Target, an SCP2 domain-containing protein from Poribacteria bacterium: MLLRYAIPQIMAIFETPEQLYSYMSELFAEIATLPETQEALKSLTLSVQFNYTVPDCTMTLTAANGEYNIIHGVSDNNSVPDVELTMTGDVAYKFWTGELNVMGAITTREIGVNGSLGKVMRLAPLIKTAVRYNRERETGCDS

Starting minibinder: NRENLSPEERERRRERNLRIIRAVAQRIIDEYVAAGPTQEAVREFKIDMEGVFIQGVGIGLEPSDARRVVDAYIERFEALVAAN

Predicted complex (target, then binder):
């Protein structure tokens, strides 16, 4: 009998870039109509490039004029993002489920920041809304 | 979470969290100084500092501690702008 000791290696939450992109784009699409999201967007002008690793995936969030858009990859119009954030897919999952606070993660270098840290902090209300929504959908919302 | 934390451990956590919020606030004020401290930038800096306050409470700082740090940085930036 082969003794299979399953080392407690949690498989990466996202095995493929497509899984990661689909998870994030679905989250942002689902919160887009919430009143809290629309309130947060009224004064937000910001572009954020997410450079995910493990798996490698780039996506860009652009917020302007009371709306936001997420694309797979970098912007094609040669725009420099206000900030680039670098993190693993597992760190991203922890961040968007509220297990990881952005300030703590920046200090421990779990999230790399290139560009405007101040504009990252402006995301705080949107982050708070997204995290609350994501936690609710992951714990069941069938009531 | 407070179970089994000694007073020393609680103070150590508070000191760590204060170092975190100060480090972030310092990086942000350095960005503004490098970009040119103007009166228009004061309004923008205050918006950023409100985000820092929210996140500071989120790591476990008492609201009064987080507010005190944020307000000190706002006063410091206002002074820098006035000196220019």
């Amino acid at each position: 009998m082969l003794l299979r000791y399953a080392i407690p290696q949690i498989m990466a939450i996202f095995e493929t870039p497509e899984q990661l992109y689909s998870y994030m784009s679905e989250l942002f699409a689902e919160i887009a109509t919430l009143p809290e999201t629309q309130e947060a967007l009224k004064s937000l002008t910001l572009s954020v490039q997410f450079n995910y690793t493990v798996p490698d995936c780039t996506m860009t969030l652009t917020a302007a004029n009371g709306e936001y858009n997420i694309i797979h990859g970098v912007s094609d119009n040669n725009s420099v993002p206000d900030v680039e954030l670098t993190m693993t897919g597992d760190v991203a999952y922890k961040f968007w489920t509220g297990e990881l606070n952005v300030m703590g993660a920046i200090t421990t270098r779990e999230i790399g920041v290139n560009g405007s840290l101040g504009k990252v902090m402006r995301l705080a209300p949107l982050i708070k809304t997204a995290v609350r929504y994501n936690r609710e959908r992951e714990t069941g919302c069938d009531s | 979470n407070r179970e089994n934390l000694s007073p020393e451990e609680r103070e150590r956590r508070r000191e760590r969290n204060l170092r975190i919020i100060r480090a972030v606030a310092q990086r942000i004020i350095d960005e503004y100084v490098a970009a040119g401290p103007t009166q228009e930038a004061v309004r923008e800096f205050k918006i950023d500092m409100e985000g820092v306050f929210i996140q500071g409470v989120g790591i476990g700082l008492e609201p009064s501690d987080a507010r005190r740090v944020v307000d000190a940085y706002i006063e410091r930036f206002e002074a820098l702008v006035a000196a220019n």

All structures and binding outcomes here are computational predictions, and none comes from an assay.

## Mutant 1: position 52

Val52, in the binder's second helix, was changed to Ile, and predicted affinity was essentially unchanged. Both side chains lay against the target's Met121, so the extra carbon found no new partner. Nearby, binder Gln55 lost contact with target Val102, and binder Ile59 with target Met103. The starting design remained the running best.

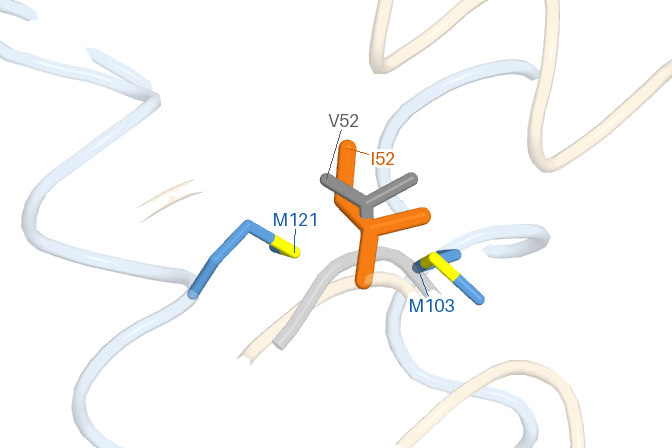
Val52 to Ile near target Met103 and Met121, with the old side chain in gray, the new one in orange and target residues in blue. Here and below, any dashes link polar atoms that lie close in one sampled model; the text follows the consensus of the predictions, so the two can differ.

## Mutant 2: position 55

Changing Gln55 to Met, also in the second helix, gave higher predicted affinity. Gln55 had hydrogen-bonded to target Asn101 and touched Val102, Met103 and Ala124. Methionine kept the three nonpolar contacts and also reached target Met121 and Ile127, while binder Asn17 took up a hydrogen bond to Asn101. A flexible, nonpolar side chain probably suited this greasy patch better than an amide did. This mutant became the running best.

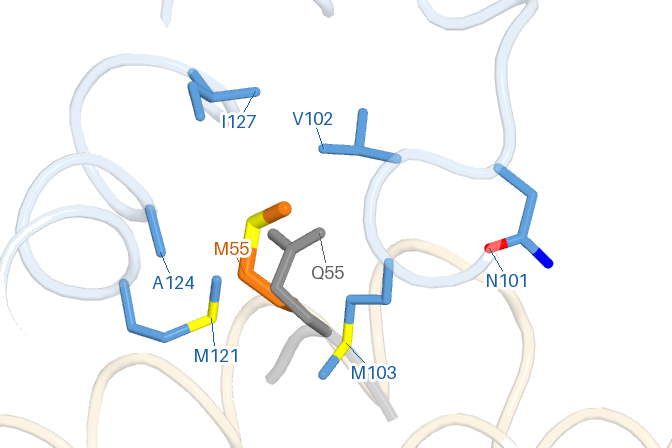
Gln55 to Met among target Asn101, Val102, Met103, Met121, Ala124 and Ile127.

## Mutant 3: positions 28, 31 and 54

Ile28 to Asp and Glu31 to Ser in the first helix, with Ile54 to Glu in the second, made a mutant far inferior by the score. It could not be placed reliably on the target. Ile28 had covered target Leu117 and Gly118, Glu31 had hydrogen-bonded to the Leu117 backbone, and Ile54 had met Ala124 and Pro125. Burying a carboxylate against leucine is costly, making Asp28 a plausible culprit, though no edit was tested alone.

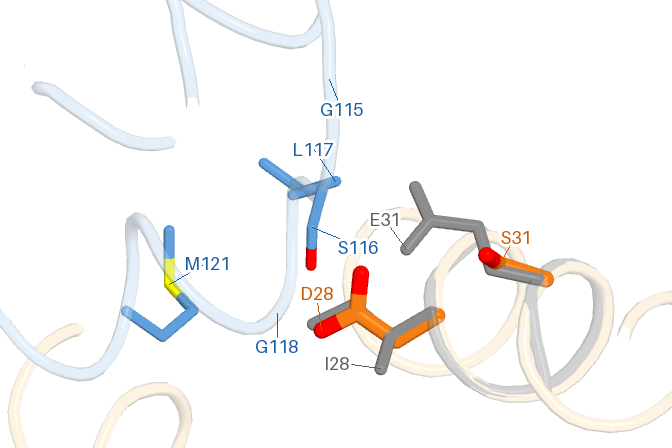
Ile28 to Asp and Glu31 to Ser, overlaid on the earlier pose near target Ser116, Leu117 and Gly118.

## Mutant 4: positions 44, 48 and 52

Glu44 to Tyr, Asp48 to Asn and Val52 to Leu, all in the second helix, left predicted affinity about level. Both salt bridges to target Arg122 disappeared: Tyr44 only grazed it, while Asn48 hydrogen-bonded to it and stayed against Gly118. Leu52 kept the contact with target Met121. Binder Glu31 gained hydrogen bonds to target Ser116 and the Gly118 backbone. Either the salt bridges contributed little or such gains offset their loss. The edits were not kept.

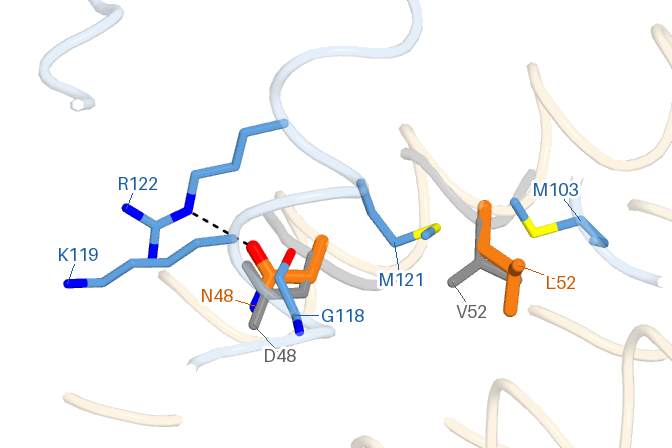
Asp48 to Asn and Val52 to Leu beside target Gly118, Met121 and Arg122.

## Mutant 5: position 32

With Tyr32 to Glu in the first helix, the score hardly moved. The tyrosine had only brushed target Arg122, and the glutamate formed no lasting contact despite its complementary charge. Binder Ile54 gained target Lys128, while Met55 lost Met121 and Ile127. Position 32 appeared peripheral to the interface, and the running best stood.

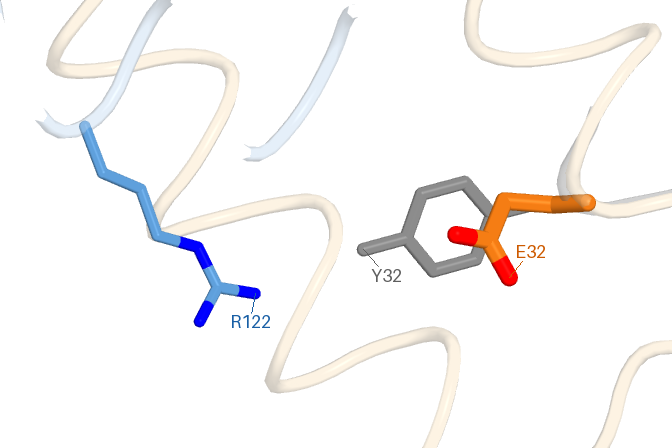
Tyr32 to Glu near target Arg122.

## Mutant 6: positions 50, 55 and 75

Predicted affinity was lower after Glu50 to Ala and Met55 to Gln in the second helix and Glu75 to Ala in the third. The binder adopted a different pose. Ala50 now touched target Val102, where the glutamate had had no stable partner, and Gln55 retained only Met121 from methionine's broad patch. Position 75 stayed out of the interface. Undoing the earlier gain at position 55 probably explained at least part of the drop.

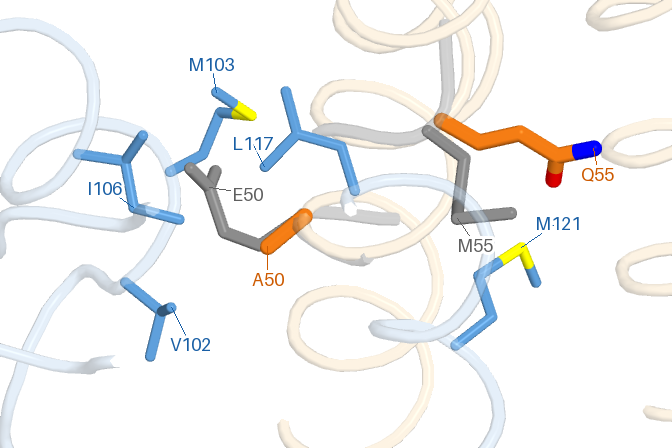
Met55 to Gln and Glu50 to Ala, with the old binder overlaid on the new pose near target Val102, Met103 and Met121.

## Mutant 7: positions 51, 55 and 59

The second-helix edits Gly51 to Leu, Met55 to Leu and Ile59 to Arg gave much lower predicted affinity. No dependable binding pose emerged. Gly51 had sat at the edge of contact with target Met121 and Ala124, where a leucine may not fit. Branched Leu55 might not have followed methionine's path, and Arg59 put a charge where isoleucine had met target Asn101 and Met103. Any of these could have contributed.

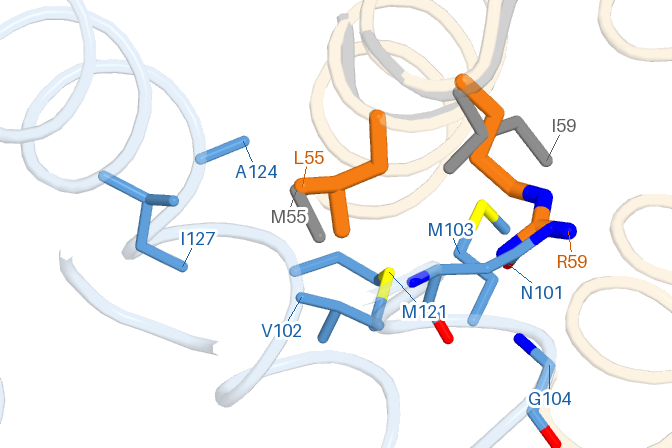
Met55 to Leu and Ile59 to Arg, overlaid on the earlier pose near target Asn101, Val102, Met103 and Ala124.

## Mutant 8: positions 50, 55 and 59

Combining Glu50 to Ala, Met55 to Gln and Ile59 to Val in the second helix proved inferior by the score. The pose shifted again, with Ala50 against target Val102, Gln55 touching only Met121, and Val59 away from Asn101 and Met103. The resemblance to mutant 6 pointed to their two shared edits. Since the starting design had held Gln55 against target Asn101 and Val102, Ala50 may have encouraged the shift.

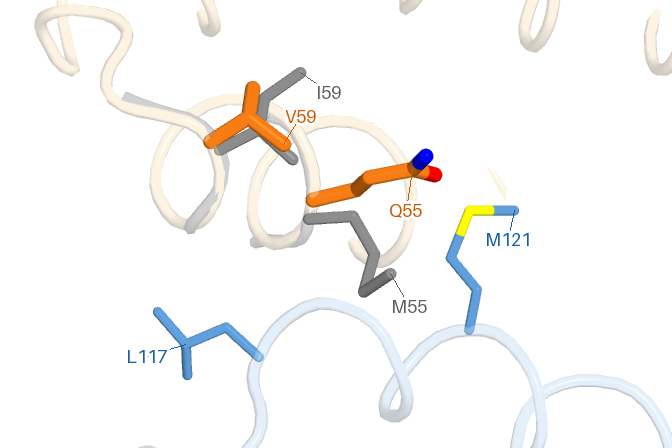
Met55 to Gln and Ile59 to Val, with the old binder overlaid on the new pose near target Leu117 and Met121.

## Mutant 9: positions 20, 54 and 55

Ile20 to Asn in the first helix, with Ile54 to Asp and Met55 to Phe in the second, scored about the same as the running best. Asn20 stayed against target Met103 and Gly104 and added a hydrogen bond to Thr107. Asp54 kept target Ala124 but lost Pro125. Phe55 reached the same target residues as methionine, suggesting that the patch could accept an aromatic ring too. None of the edits was carried forward.

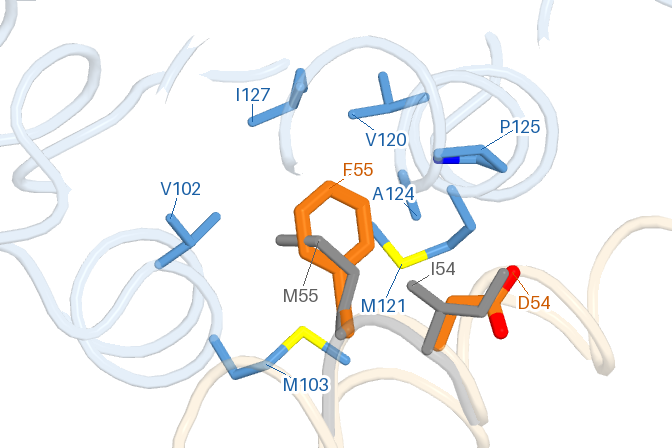
Met55 to Phe and Ile54 to Asp near target Val102, Met103, Met121, Ala124, Pro125 and Ile127.

## Mutant 10: position 28

Ile28 to Val, in the first helix, made no clear difference to predicted affinity. Valine still lay against target Leu117 and Gly118, so a smaller beta-branched side chain seemed sufficient. Binder Glu31 gained hydrogen bonds to target Ser116 and the Gly118 backbone, while Met55 lost Met121 and Ile127. Ile28 was retained.

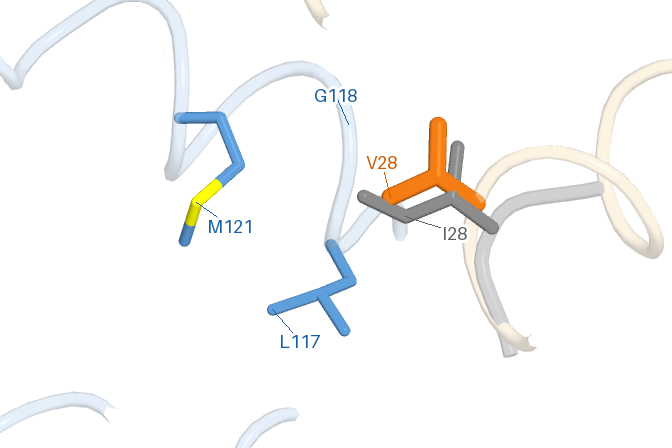
Ile28 to Val against target Leu117, Gly118 and Met121.

## Mutant 11: positions 27, 32 and 59

Arg27 to Ile and Tyr32 to His in the first helix, with Ile59 to Val in the second, produced a mutant superior by the score. Arg27 had touched target Leu117 but lay close to the like charge of target Arg109. Isoleucine kept the leucine contact without that charge. His32 had no persistent partner, and Val59 held target Asn101 but lost Met103. Binder Glu31 added hydrogen bonds to target Ser116 and the Gly118 backbone, and Met55 lost Met121.

Relief of charge repulsion was a plausible reason for the gain, but no edit was isolated. All three passed into the new running best.

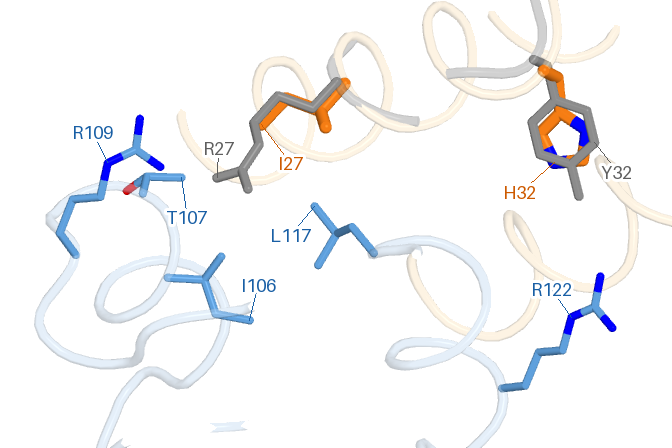
Arg27 to Ile and Tyr32 to His near target Arg109, Leu117 and Arg122.

## Mutant 12: positions 28, 52 and 54

Ile28 to Phe in the first helix, with Val52 to Leu and Ile54 to Trp in the second, sharply lowered predicted affinity. The binder's placement became uncertain. Leu52, at the Met121 contact, had been tolerated in mutant 4, so suspicion fell on the rings. Phe28 may have crowded target Leu117 and Gly118, or Trp54 may have been too large for Ala124, Pro125 and Lys128.

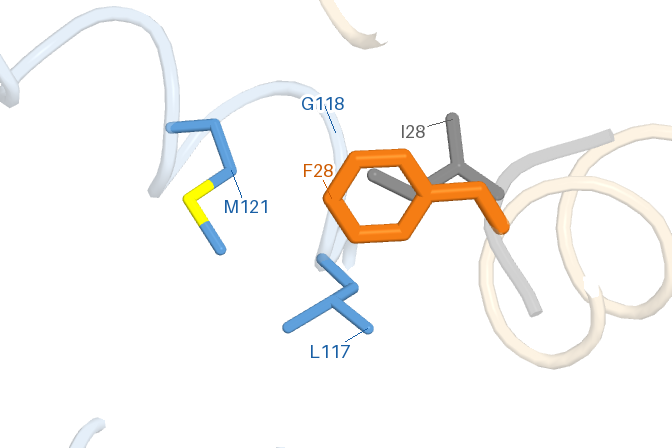
Ile28 to Phe near target Leu117, Gly118 and Met121.

## Mutant 13: position 28

On its own, Ile28 to Phe was far inferior by the score. The ring kept target Leu117 and Gly118 and even added Met121. However, binder Val24 and Ile27 both lost Leu117, and Glu31 lost its hydrogen bond to target Ser116. The bulkier side chain seemed to wedge the first helix away from the target, gaining a contact at its neighbors' expense. This edit alone could have accounted for the result of mutant 12.

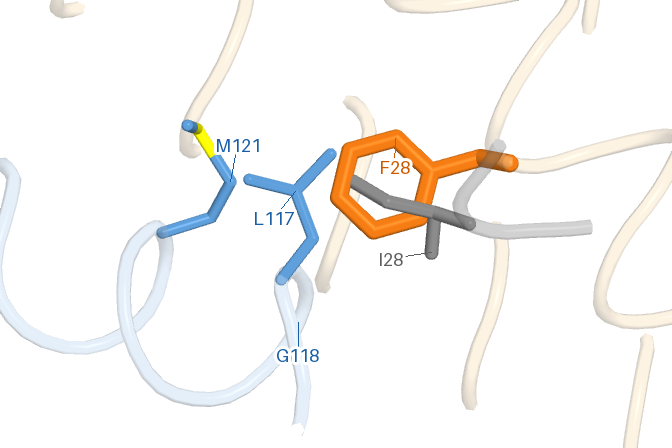
The lone Ile28 to Phe edit against target Leu117, Gly118 and Met121.

## Mutant 14: positions 48, 51 and 55

Predicted affinity fell steeply with Asp48 to Ala, Gly51 to Leu and Met55 to Arg in the second helix. No trustworthy pose was found. Ala48 could not form the salt bridge to target Arg122, and Arg55 brought a charge to the nonpolar patch of Val102, Met103 and Ala124. Leu51 again added bulk near target Met121 and Ala124, as in mutant 7, but both times position 55 had also changed.

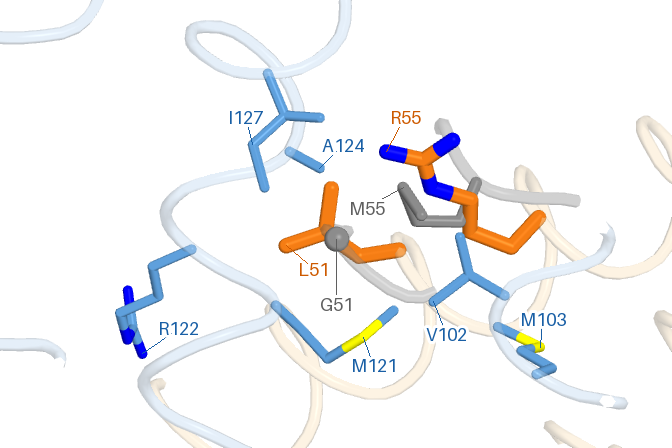
Met55 to Arg and Gly51 to Leu near target Val102, Met103, Met121 and Ala124.

## Mutant 15: positions 27, 28 and 54

Ile27 to Pro and Ile28 to Leu in the first helix, with Ile54 to Val in the second, gave far lower predicted affinity. The complex could not be modelled with confidence. Proline lacks the backbone NH that a helix needs and may have distorted the stretch facing target Leu117. Leu28 also changed the branching at a sensitive site, and Val54 offered less surface to target Ala124, Pro125 and Lys128.

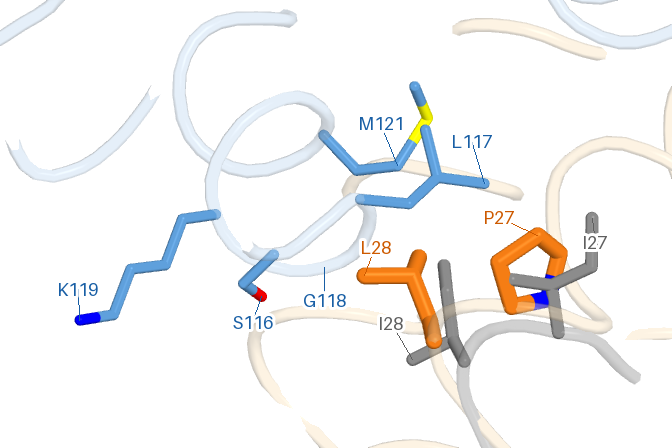
Ile28 to Leu and Ile27 to Pro, overlaid on the earlier pose near target Ser116, Leu117 and Gly118.

## Mutant 16: position 23

Ala23 to His, in the first helix, was about even with the running best by the score. Alanine had scarcely reached target Thr107, whereas histidine rested against it. The added contact, probably on the rim of the interface, brought no evident benefit and was not kept.

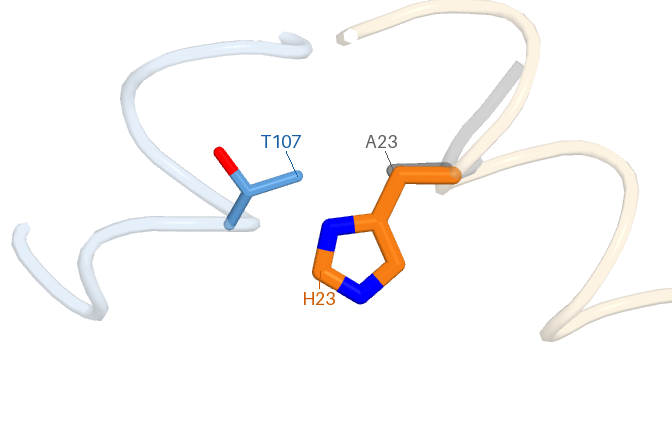
Ala23 to His beside target Thr107.

## Mutant 17: position 23

For Ala23 to Leu, predicted affinity held steady. Leucine also closed the gap to target Thr107. With a polar ring and a nonpolar branch faring alike, this contact appeared to matter little, and Ala23 stayed.

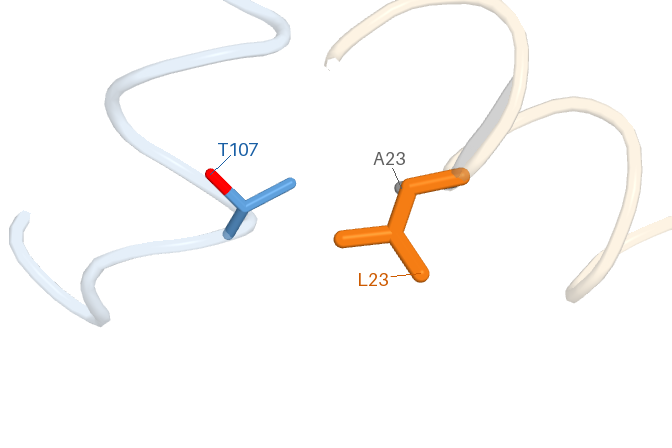
Ala23 to Leu beside target Thr107.

## Mutant 18: positions 20, 31 and 55

Ile20 to Ser and Glu31 to Val in the first helix, with Met55 to Lys in the second, were together much inferior by the score. No convincing pose remained. Serine offered less to target Met103 and Gly104, and valine could not reproduce Glu31's hydrogen bonds to Ser116 and the backbone of Leu117 and Gly118. Lys55 put a charge at the nonpolar patch around target Val102. Their individual costs could not be separated.

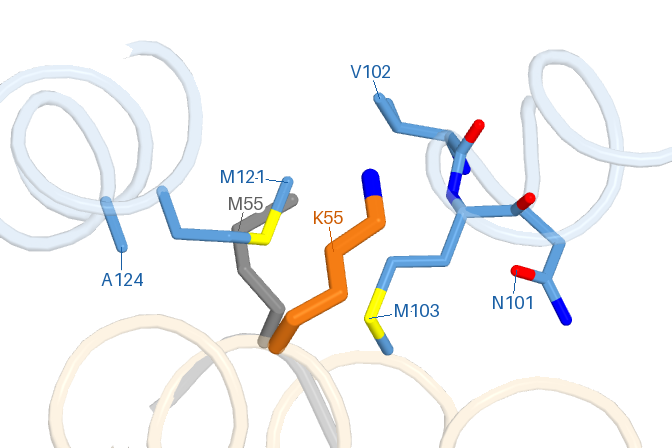
Met55 to Lys, overlaid on the earlier pose near target Val102, Met103 and Ala124.

## Mutant 19: positions 23, 44 and 56

After Ala23 to Ile in the first helix and Glu44 to Leu and Gly56 to Phe in the second, predicted affinity was lower. Ile23 made no consistent contact, and Leu44 gave up the salt bridge to target Arg122. Phe56 pressed against target Met103, which glycine had only skimmed. Binder Met55 regained Met121 and Val59 gained Met103, but Ile20 lost Met103 and Gly104, and Asn17 lost its hydrogen bond to Asn101. The ring may have displaced the first helix, a likelier cause than position 44, whose salt bridge mutant 4 had lost without net cost.

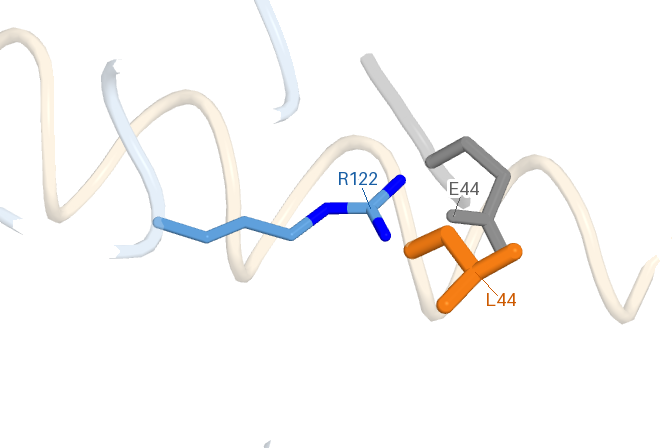
Glu44 to Leu near target Arg122.

## Overall best design

Mutant 11 was the overall best, carrying Arg27 to Ile, Tyr32 to His, Gln55 to Met and Ile59 to Val. Its predicted affinity was far higher than the starting design's, and its interface was modelled with confidence.

Final sequence: NRENLSPEERERRRERNLRIIRAVAQIIIDEHVAAGPTQEAVREFKIDMEGVFIMGVGVGLEPSDARRVVDAYIERFEALVAAN

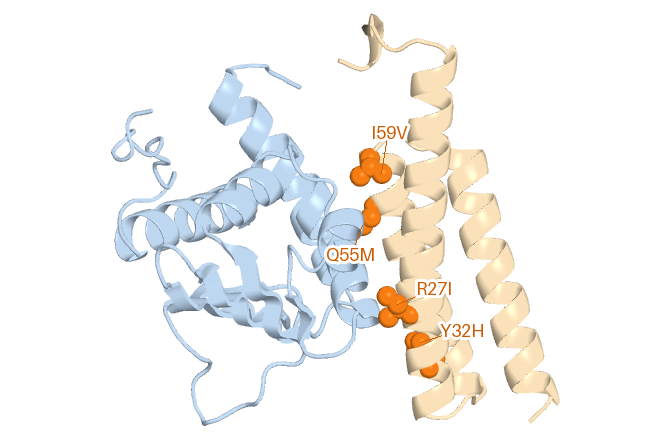
The final complex, with the target in pale blue, the binder in pale orange and side chains that differ from the start as orange spheres.

## What the predictions favored

The predictions favored two helices presenting a close-fitting, mostly nonpolar face. On the first, binder Ile20, Ile21 and Val24 covered target Met103, while Val24, Ile27 and Ile28 gathered around Leu117. Position 28 did best with Ile or Val, and position 27 with an uncharged side chain near target Arg109. On the second helix, position 55 favored a large nonpolar residue, Met or possibly Phe, against target Val102, Met103 and Ala124. Position 52 accepted Val, Ile or Leu against Met121.

Polar contacts bordered this face. Binder Glu31 hydrogen-bonded to target Ser116 and the adjoining backbone, and Asn17 to target Asn101. Binder Glu44 and Asp48 paired with target Arg122, although those charges appeared replaceable. Positions 23 and 32 offered little when changed alone.

The clearest things to avoid were Phe at position 28 and Gln at 55. On weaker evidence from combined edits, the predictions also disfavored charge at 28 or 55, proline at 27, loss of Glu31, and bulky replacements for Gly51 or Gly56.